The target was an RNA ligase domain-containing protein from the PVC group of bacteria, possibly a single domain of it. The site consisted mainly of loops, one acidic, one rich in proline and leucine and one at the chain's end, with contributions from helix and strand.

Target sequence: MPVPNAENIVRAVTTEKYDGERISPSLFEGRDASVSRLAVVPLEDQWELLRRHVEKPPQRLLALLGEINVGTLARIGLNYAPQPTVLTVEAAPLPEFPSHGVIPQKITRGLATQIVRNLTRHAGPTA

Starting nanobody: QVQLVESGGGPVEAGGSLRLSCAASGRTSDIFMMAWFRQAPGKEREFLSVLLWENGYTSIADSVKGRFTMSRDPAKITVYLQMNGLKPEDTAVYYCAAALRGRSPGTVTEANFADWGQGTQVTVSS

Predicted complex (target, then binder):
Amino acid sequence: MPVPNAENIVRAVTTEKYDGERISPSLFEGRDASVSRLAVVPLEDQWELLRRHVEKPPQRLLALLGEINVGTLARIGLNYAPQPTVLTVEAAPLPEFPSHGVIPQKITRGLATQIVRNLTRHAGPTA
Amino acid sequence: QVQLVESGGGPVEAGGSLRLSCAASGRTSDIFMMAWFRQAPGKEREFLSVLLWENGYTSIADSVKGRFTMSRDPAKITVYLQMNGLKPEDTAVYYCAAALRGRSPGTVTEANFADWGQGTQVTVSS
């Protein structure tokens, strides 16, 4: 169930992948990177949702949401000069994670670096 | 370098409350996280709470959840530890610590905090 290019997605950025300044490319490296669809759950509700699925307090906390457009993700993949890569987002809803999706393709460190550089960062509601 | 000064410790009766403060100075734009730890005599240093500076989100150790609350004043670049329902076993030196932006990513562990205050003594009598 392909997610349309017009949609935006977020990926949870935990303290294991973020040092307060840089997001690690390991956030996207590998296969089946999990994302959350903003068309299904609005940004303001993503924080509580993703905390339930990614946090391991106190060791691992949700620090940021990284937002990207699906069409932009696809263009980053196709423009990756060392090895042009078809990147897609597949809807993969779960009972307690209805907005869940995956990027099924293998993402190398170099490609992950380009994706990370193109994220819009959300620090979340100020406490 | 970030300099941290704790205050607000002292003697308190069991069941009482204290509010600790930790004022940060120096290169405070470098702060990524601030945390409270404590160390009782003869024991290892214990994590209590952490605050992510960018958004103020906090996480509290299970051992003190419901009794201790961490907060901040971003204008004063200060974090607080509100301690309620104090028990004799809370007797310890309480430390504030800061983890700085651009250091290695990692779990919230003592080793990831580069700057430490000198500590403030809390003594809970029965």

Residues were numbered sequentially along each chain, not by an antibody scheme. All structures and binding effects were predicted from modelled interfaces, not measured. Each round made replacements in the template, the best nanobody so far.

In the first round, E54L+Y57R+S59G had a favorable predicted effect on binding. In CDR2, Arg57 turned tyrosine's hydrogen bond with the target's Glu55 into a salt bridge, despite lying near the positive target Arg51. Leu54 gave up a hydrogen bond to target Tyr18 but packed against Leu64 and Ala123, while Gly59 had less contact with target Leu61. Charge pairing and nonpolar packing may both have helped, and this became the template.

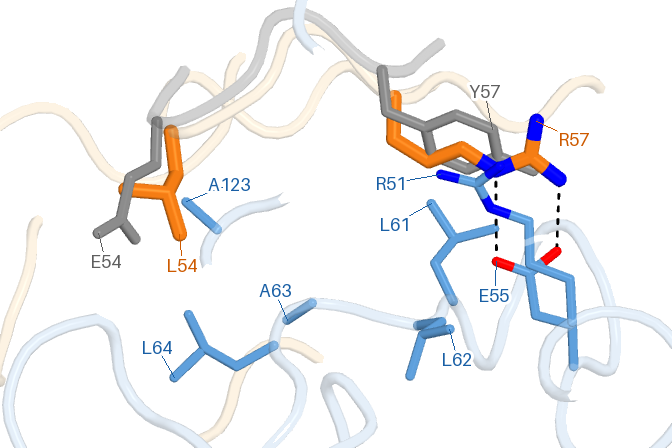
Y57R and E54L near target Arg51, Glu55, Leu64 and Ala123, with old side chains gray, new ones orange and target residues blue. Here and below, any dashes link polar atoms that lie close in one sampled model; the text counts only contacts that most of the models share.

Grafting N55D+A111E onto the template greatly loosened its predicted grip. The binder's Asn55 had hydrogen-bonded to the target backbone at Ala63 and Ala123, whereas aspartate, which lacks the amide donor, shifted toward Gly124 and Ala127. Position 111 in CDR3 made no steady contact before or after.

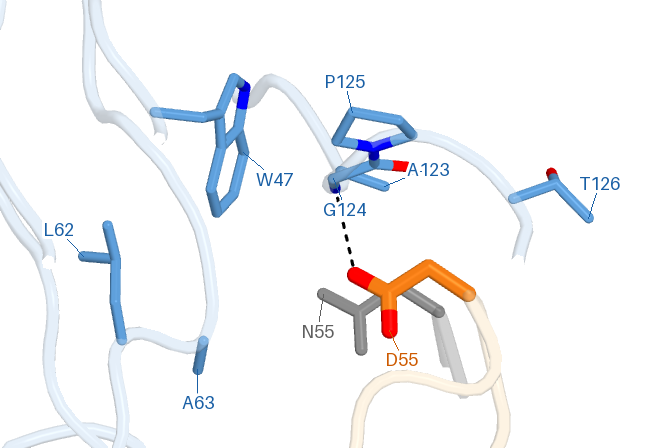
N55D near target Ala63, Ala123 and Gly124.

The computed change in binding for N55F+L100F+G106L was a large decrease. Phe55 could not offer asparagine's side-chain hydrogen bonds, and CDR3 gained bulk where it had only grazed target Asp19 and Thr15. No reliable pose emerged, so the cause stayed open.

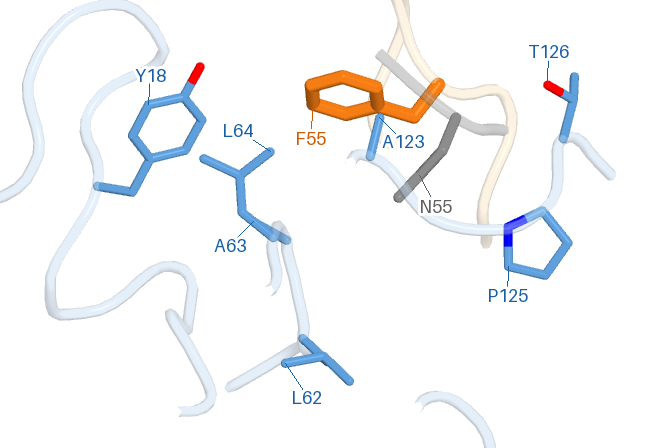
N55F near target Leu62, Ala63 and Ala123.

Carrying F32Y+N55S+R101D, the binder was much impaired in predicted binding. Tyr32 in CDR1 kept phenylalanine's packing on target residues 18 to 20 and added a hydrogen bond, but the shorter Ser55 lost both of asparagine's. Asp101 lost contact with target Glu21 and brought negative charge to an acidic loop, a plausible further cost.

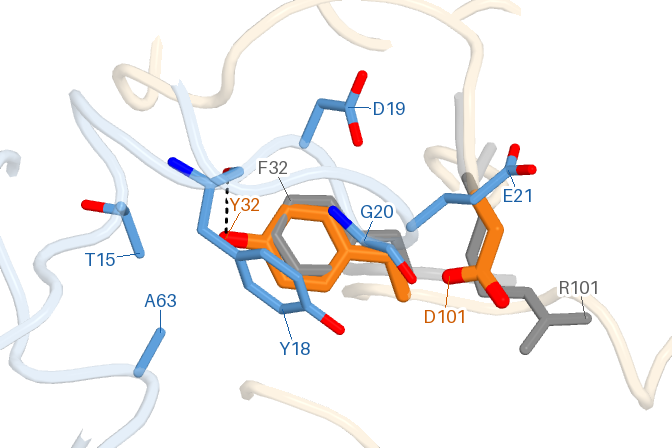
F32Y and R101D near target Tyr18, Asp19, Gly20 and Glu21.

Against this target, L52E+R57L+G106N was predicted to be strongly unfavorable. It put a charge where the binder's Leu52 had packed against target Thr15, Leu61 and Ala63, removed the arginine paired with Glu55, and enlarged Gly106. The variant could not be placed with confidence.

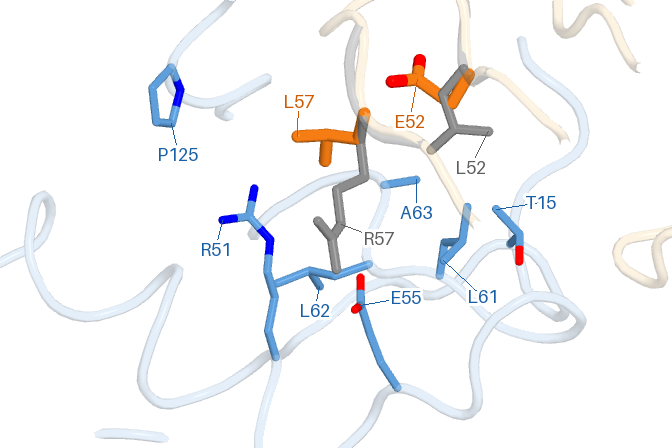
R57L and L52E on the earlier pose, near target Glu55, Leu61 and Ala63.

G102L+A111E was expected to strengthen the complex. Leu102 kept glycine's backbone hydrogen bond with target Asp19 and added packing against it, as did the neighboring Arg101. Glu111 again had no steady contact, so the gain more likely came from leucine, although Leu54 lost its packing. Both replacements entered the template.

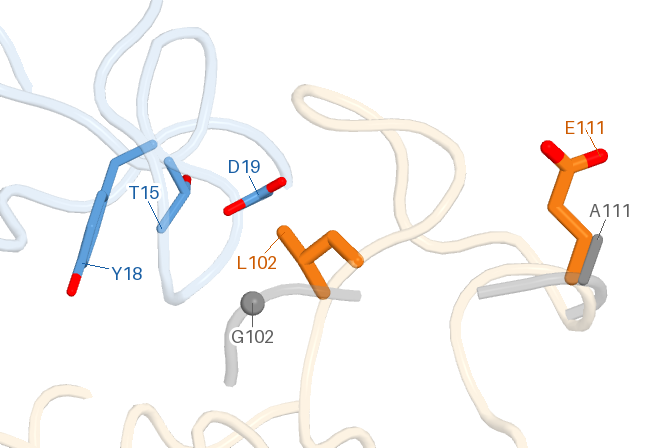
G102L and A111E, with the old binder on the new pose, and target Thr15, Tyr18 and Asp19.

The predicted effect of R57S+T58N+G106N was very unfavorable. Ser57, short and neutral, lost the salt bridge with target Glu55, and Asn106 lost glycine's backbone hydrogen bond to Thr15. The binder's position 58 stayed marginal, while its Arg101 let go of target Asp19.

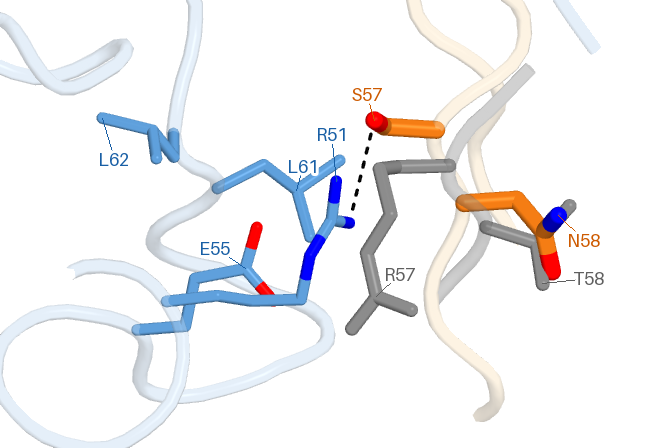
R57S and T58N near target Arg51, Glu55 and Leu61.

Adding V50I+L54I left the template's predicted grip about the same. The longer Ile50 packed against target Pro58 and Leu61, which valine had only brushed. Ile54 remained as loosely engaged as leucine, and the binder's Met33 lost contact with target Thr15. The template was kept.

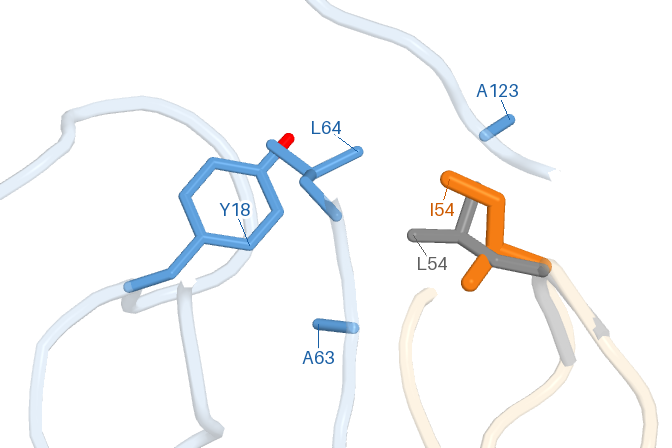
L54I near target Tyr18, Ala63, Leu64 and Ala123.

Computed binding fell sharply with R57Y+G59S+L102G, which restored three starting residues. Tyr57 offered target Glu55 a hydrogen bond in place of the salt bridge, and Gly102 lost the packing on Asp19. Ser59 regained contact with target Leu61, apparently too little to compensate.

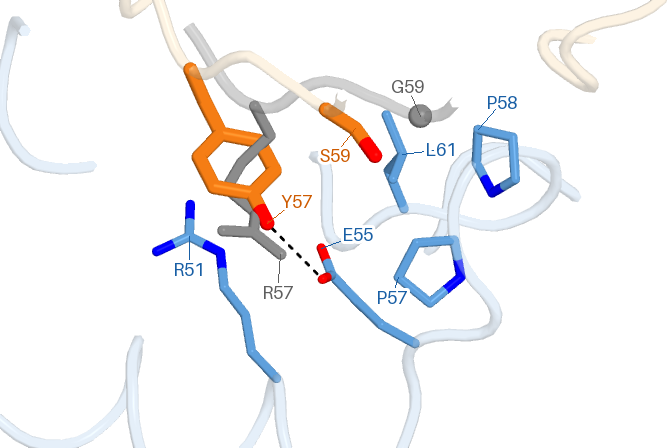
R57Y and G59S near target Arg51, Glu55 and Leu61.

With F32I+R57T+L100V, the binder was predicted to bind far less well than the template. It gave up the ring lying against target Tyr18, Asp19 and Gly20, along with the charge facing Glu55, while Leu100 had been peripheral. Without a dependable pose, these effects could not be traced.

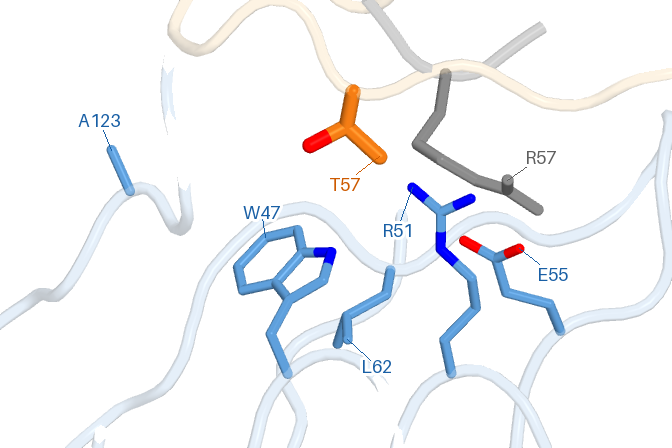
R57T near target Arg51 and Glu55.

G56A+R57Y+L102P was also a very unfavorable match for the target in the predictions. Besides removing Arg57's charge, it constrained the binder's backbone at Gly56, which had no steady contact, and put proline, which has no backbone NH, where Leu102 had hydrogen-bonded to target Asp19. The pose was unresolved.

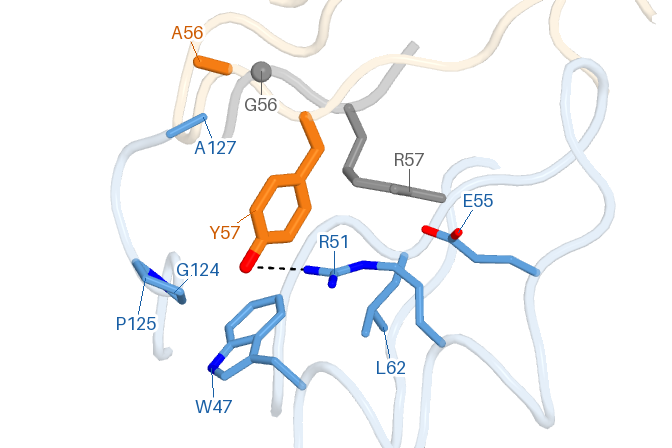
R57Y and G56A near target Trp47, Arg51 and Glu55.

R101K+P105H+V108Y was expected to weaken the complex. Arg101 had formed salt bridges with both target Asp19 and Glu21, and lysine kept only the latter. His105 added contact with target Tyr18, and Tyr108 traded packing on Pro58 for hydrogen bonds to the target backbone. These gains perhaps failed to offset the further loss of Leu102's packing and Gly106's hydrogen bond.

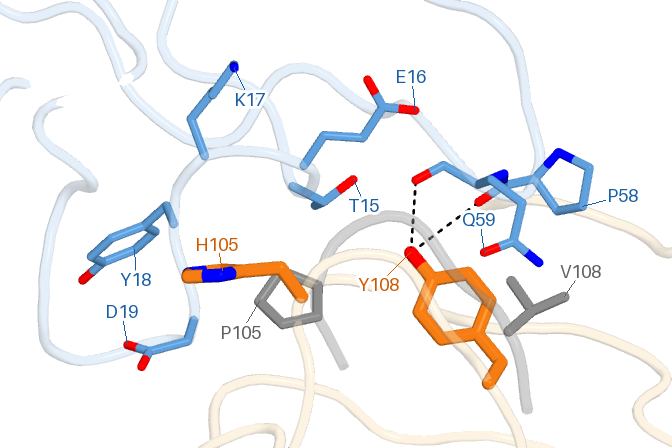
P105H and V108Y near target Tyr18, Asp19, Pro58 and Gln59.

The modelled effect of F32I+L54F+G59D was strongly unfavorable. It removed the CDR1 ring from the acidic loop, enlarged Leu54 beside target Ala123, and introduced a charge near target Pro58 and Leu61. No trustworthy pose was available to explain the loss.

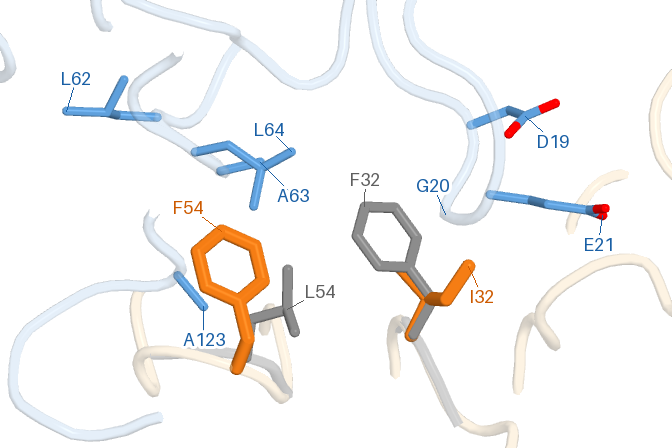
L54F and F32I on the earlier pose, near target Asp19, Gly20 and Ala123.

Grafting G106D+T107I+V108P onto the template improved its predicted grip. Thr107 had made no steady contact, but isoleucine packed against target Thr15, Pro58, Gln59, Arg60 and Leu61, with a backbone hydrogen bond to Gln59. That broad contact plausibly outweighed Asp106 losing the bond to Thr15 and Pro108 keeping only Gln59. All three replacements were carried forward.

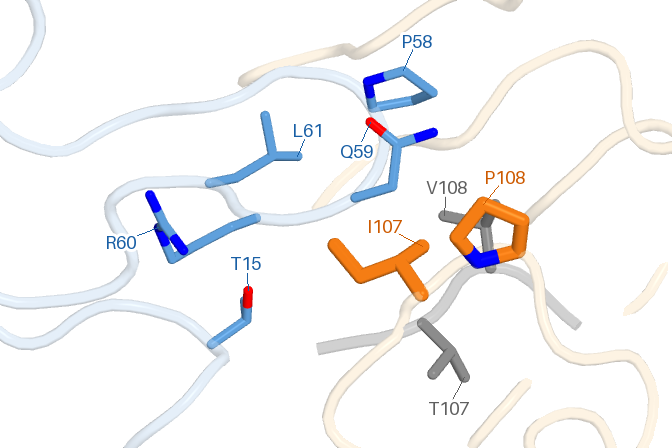
T107I and V108P, with the old binder on the new pose, near target Thr15 and Pro58 to Leu61.

For T58P+R101W, the predicted change was a large decrease in binding. The binder's position 58 only skimmed target Leu61 in either form. Trp101 lost arginine's salt bridge with target Glu21 and its packing on Asp19, consistent with that loop favoring positive charge.

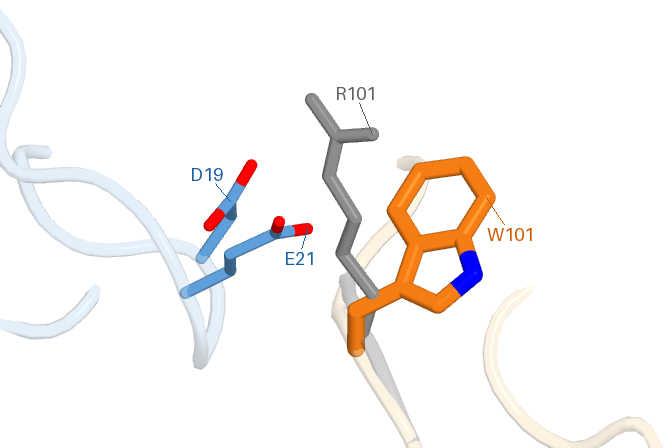
R101W near target Asp19 and Glu21.

Carrying L54Y+G59L+L102V, the binder fell far below the template in predicted binding. Larger side chains faced target Ala123 and Leu61, and a shorter, branched one replaced the leucine on Asp19. Crowding was possible, but no credible pose could confirm it.

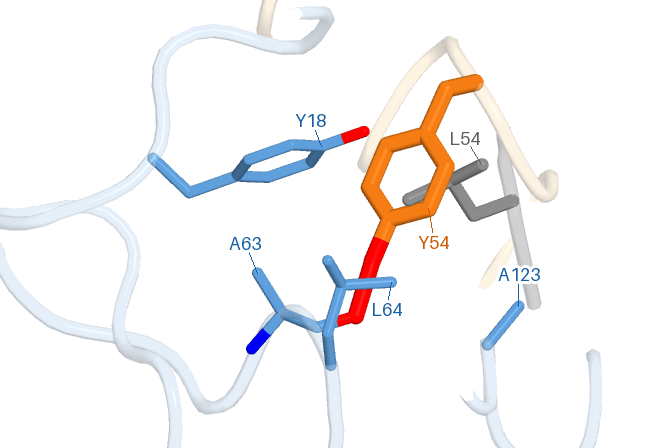
L54Y near target Tyr18, Leu64 and Ala123.

The best design combined E54L+Y57R+S59G+G102L+G106D+T107I+V108P+A111E. It had a confidently modelled interface and was predicted to bind far better than the starting nanobody.

Final nanobody: QVQLVESGGGPVEAGGSLRLSCAASGRTSDIFMMAWFRQAPGKEREFLSVLLWLNGRTGIADSVKGRFTMSRDPAKITVYLQMNGLKPEDTAVYYCAAALRLRSPDIPTEENFADWGQGTQVTVSS

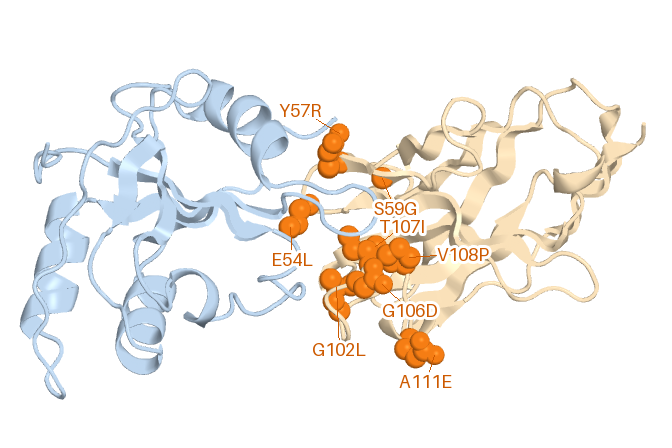
The final complex, with the target pale blue, the binder pale orange and side chains differing from the start as orange spheres.

The predictions favored two arginines on the binder, at 57 facing target Glu55 and at 101 facing Asp19 and Glu21. Along that acidic loop they also favored an aromatic ring at binder position 32 and leucine at 102. Nonpolar side chains suited the rest: Phe47 on target Pro58, Leu52 on Leu61 and Ala63, leucine or isoleucine at 54 near Ala123, and Ile107 spanning Thr15 and Pro58 to Leu61. The binder's Asn55 supplied a hydrogen bond to the target backbone.

The predictions disfavored variants that replaced either arginine or Asn55, put an aromatic ring at 54, or enlarged Gly59. Because replacements always came in groups, these preferences remained inferences about individual positions.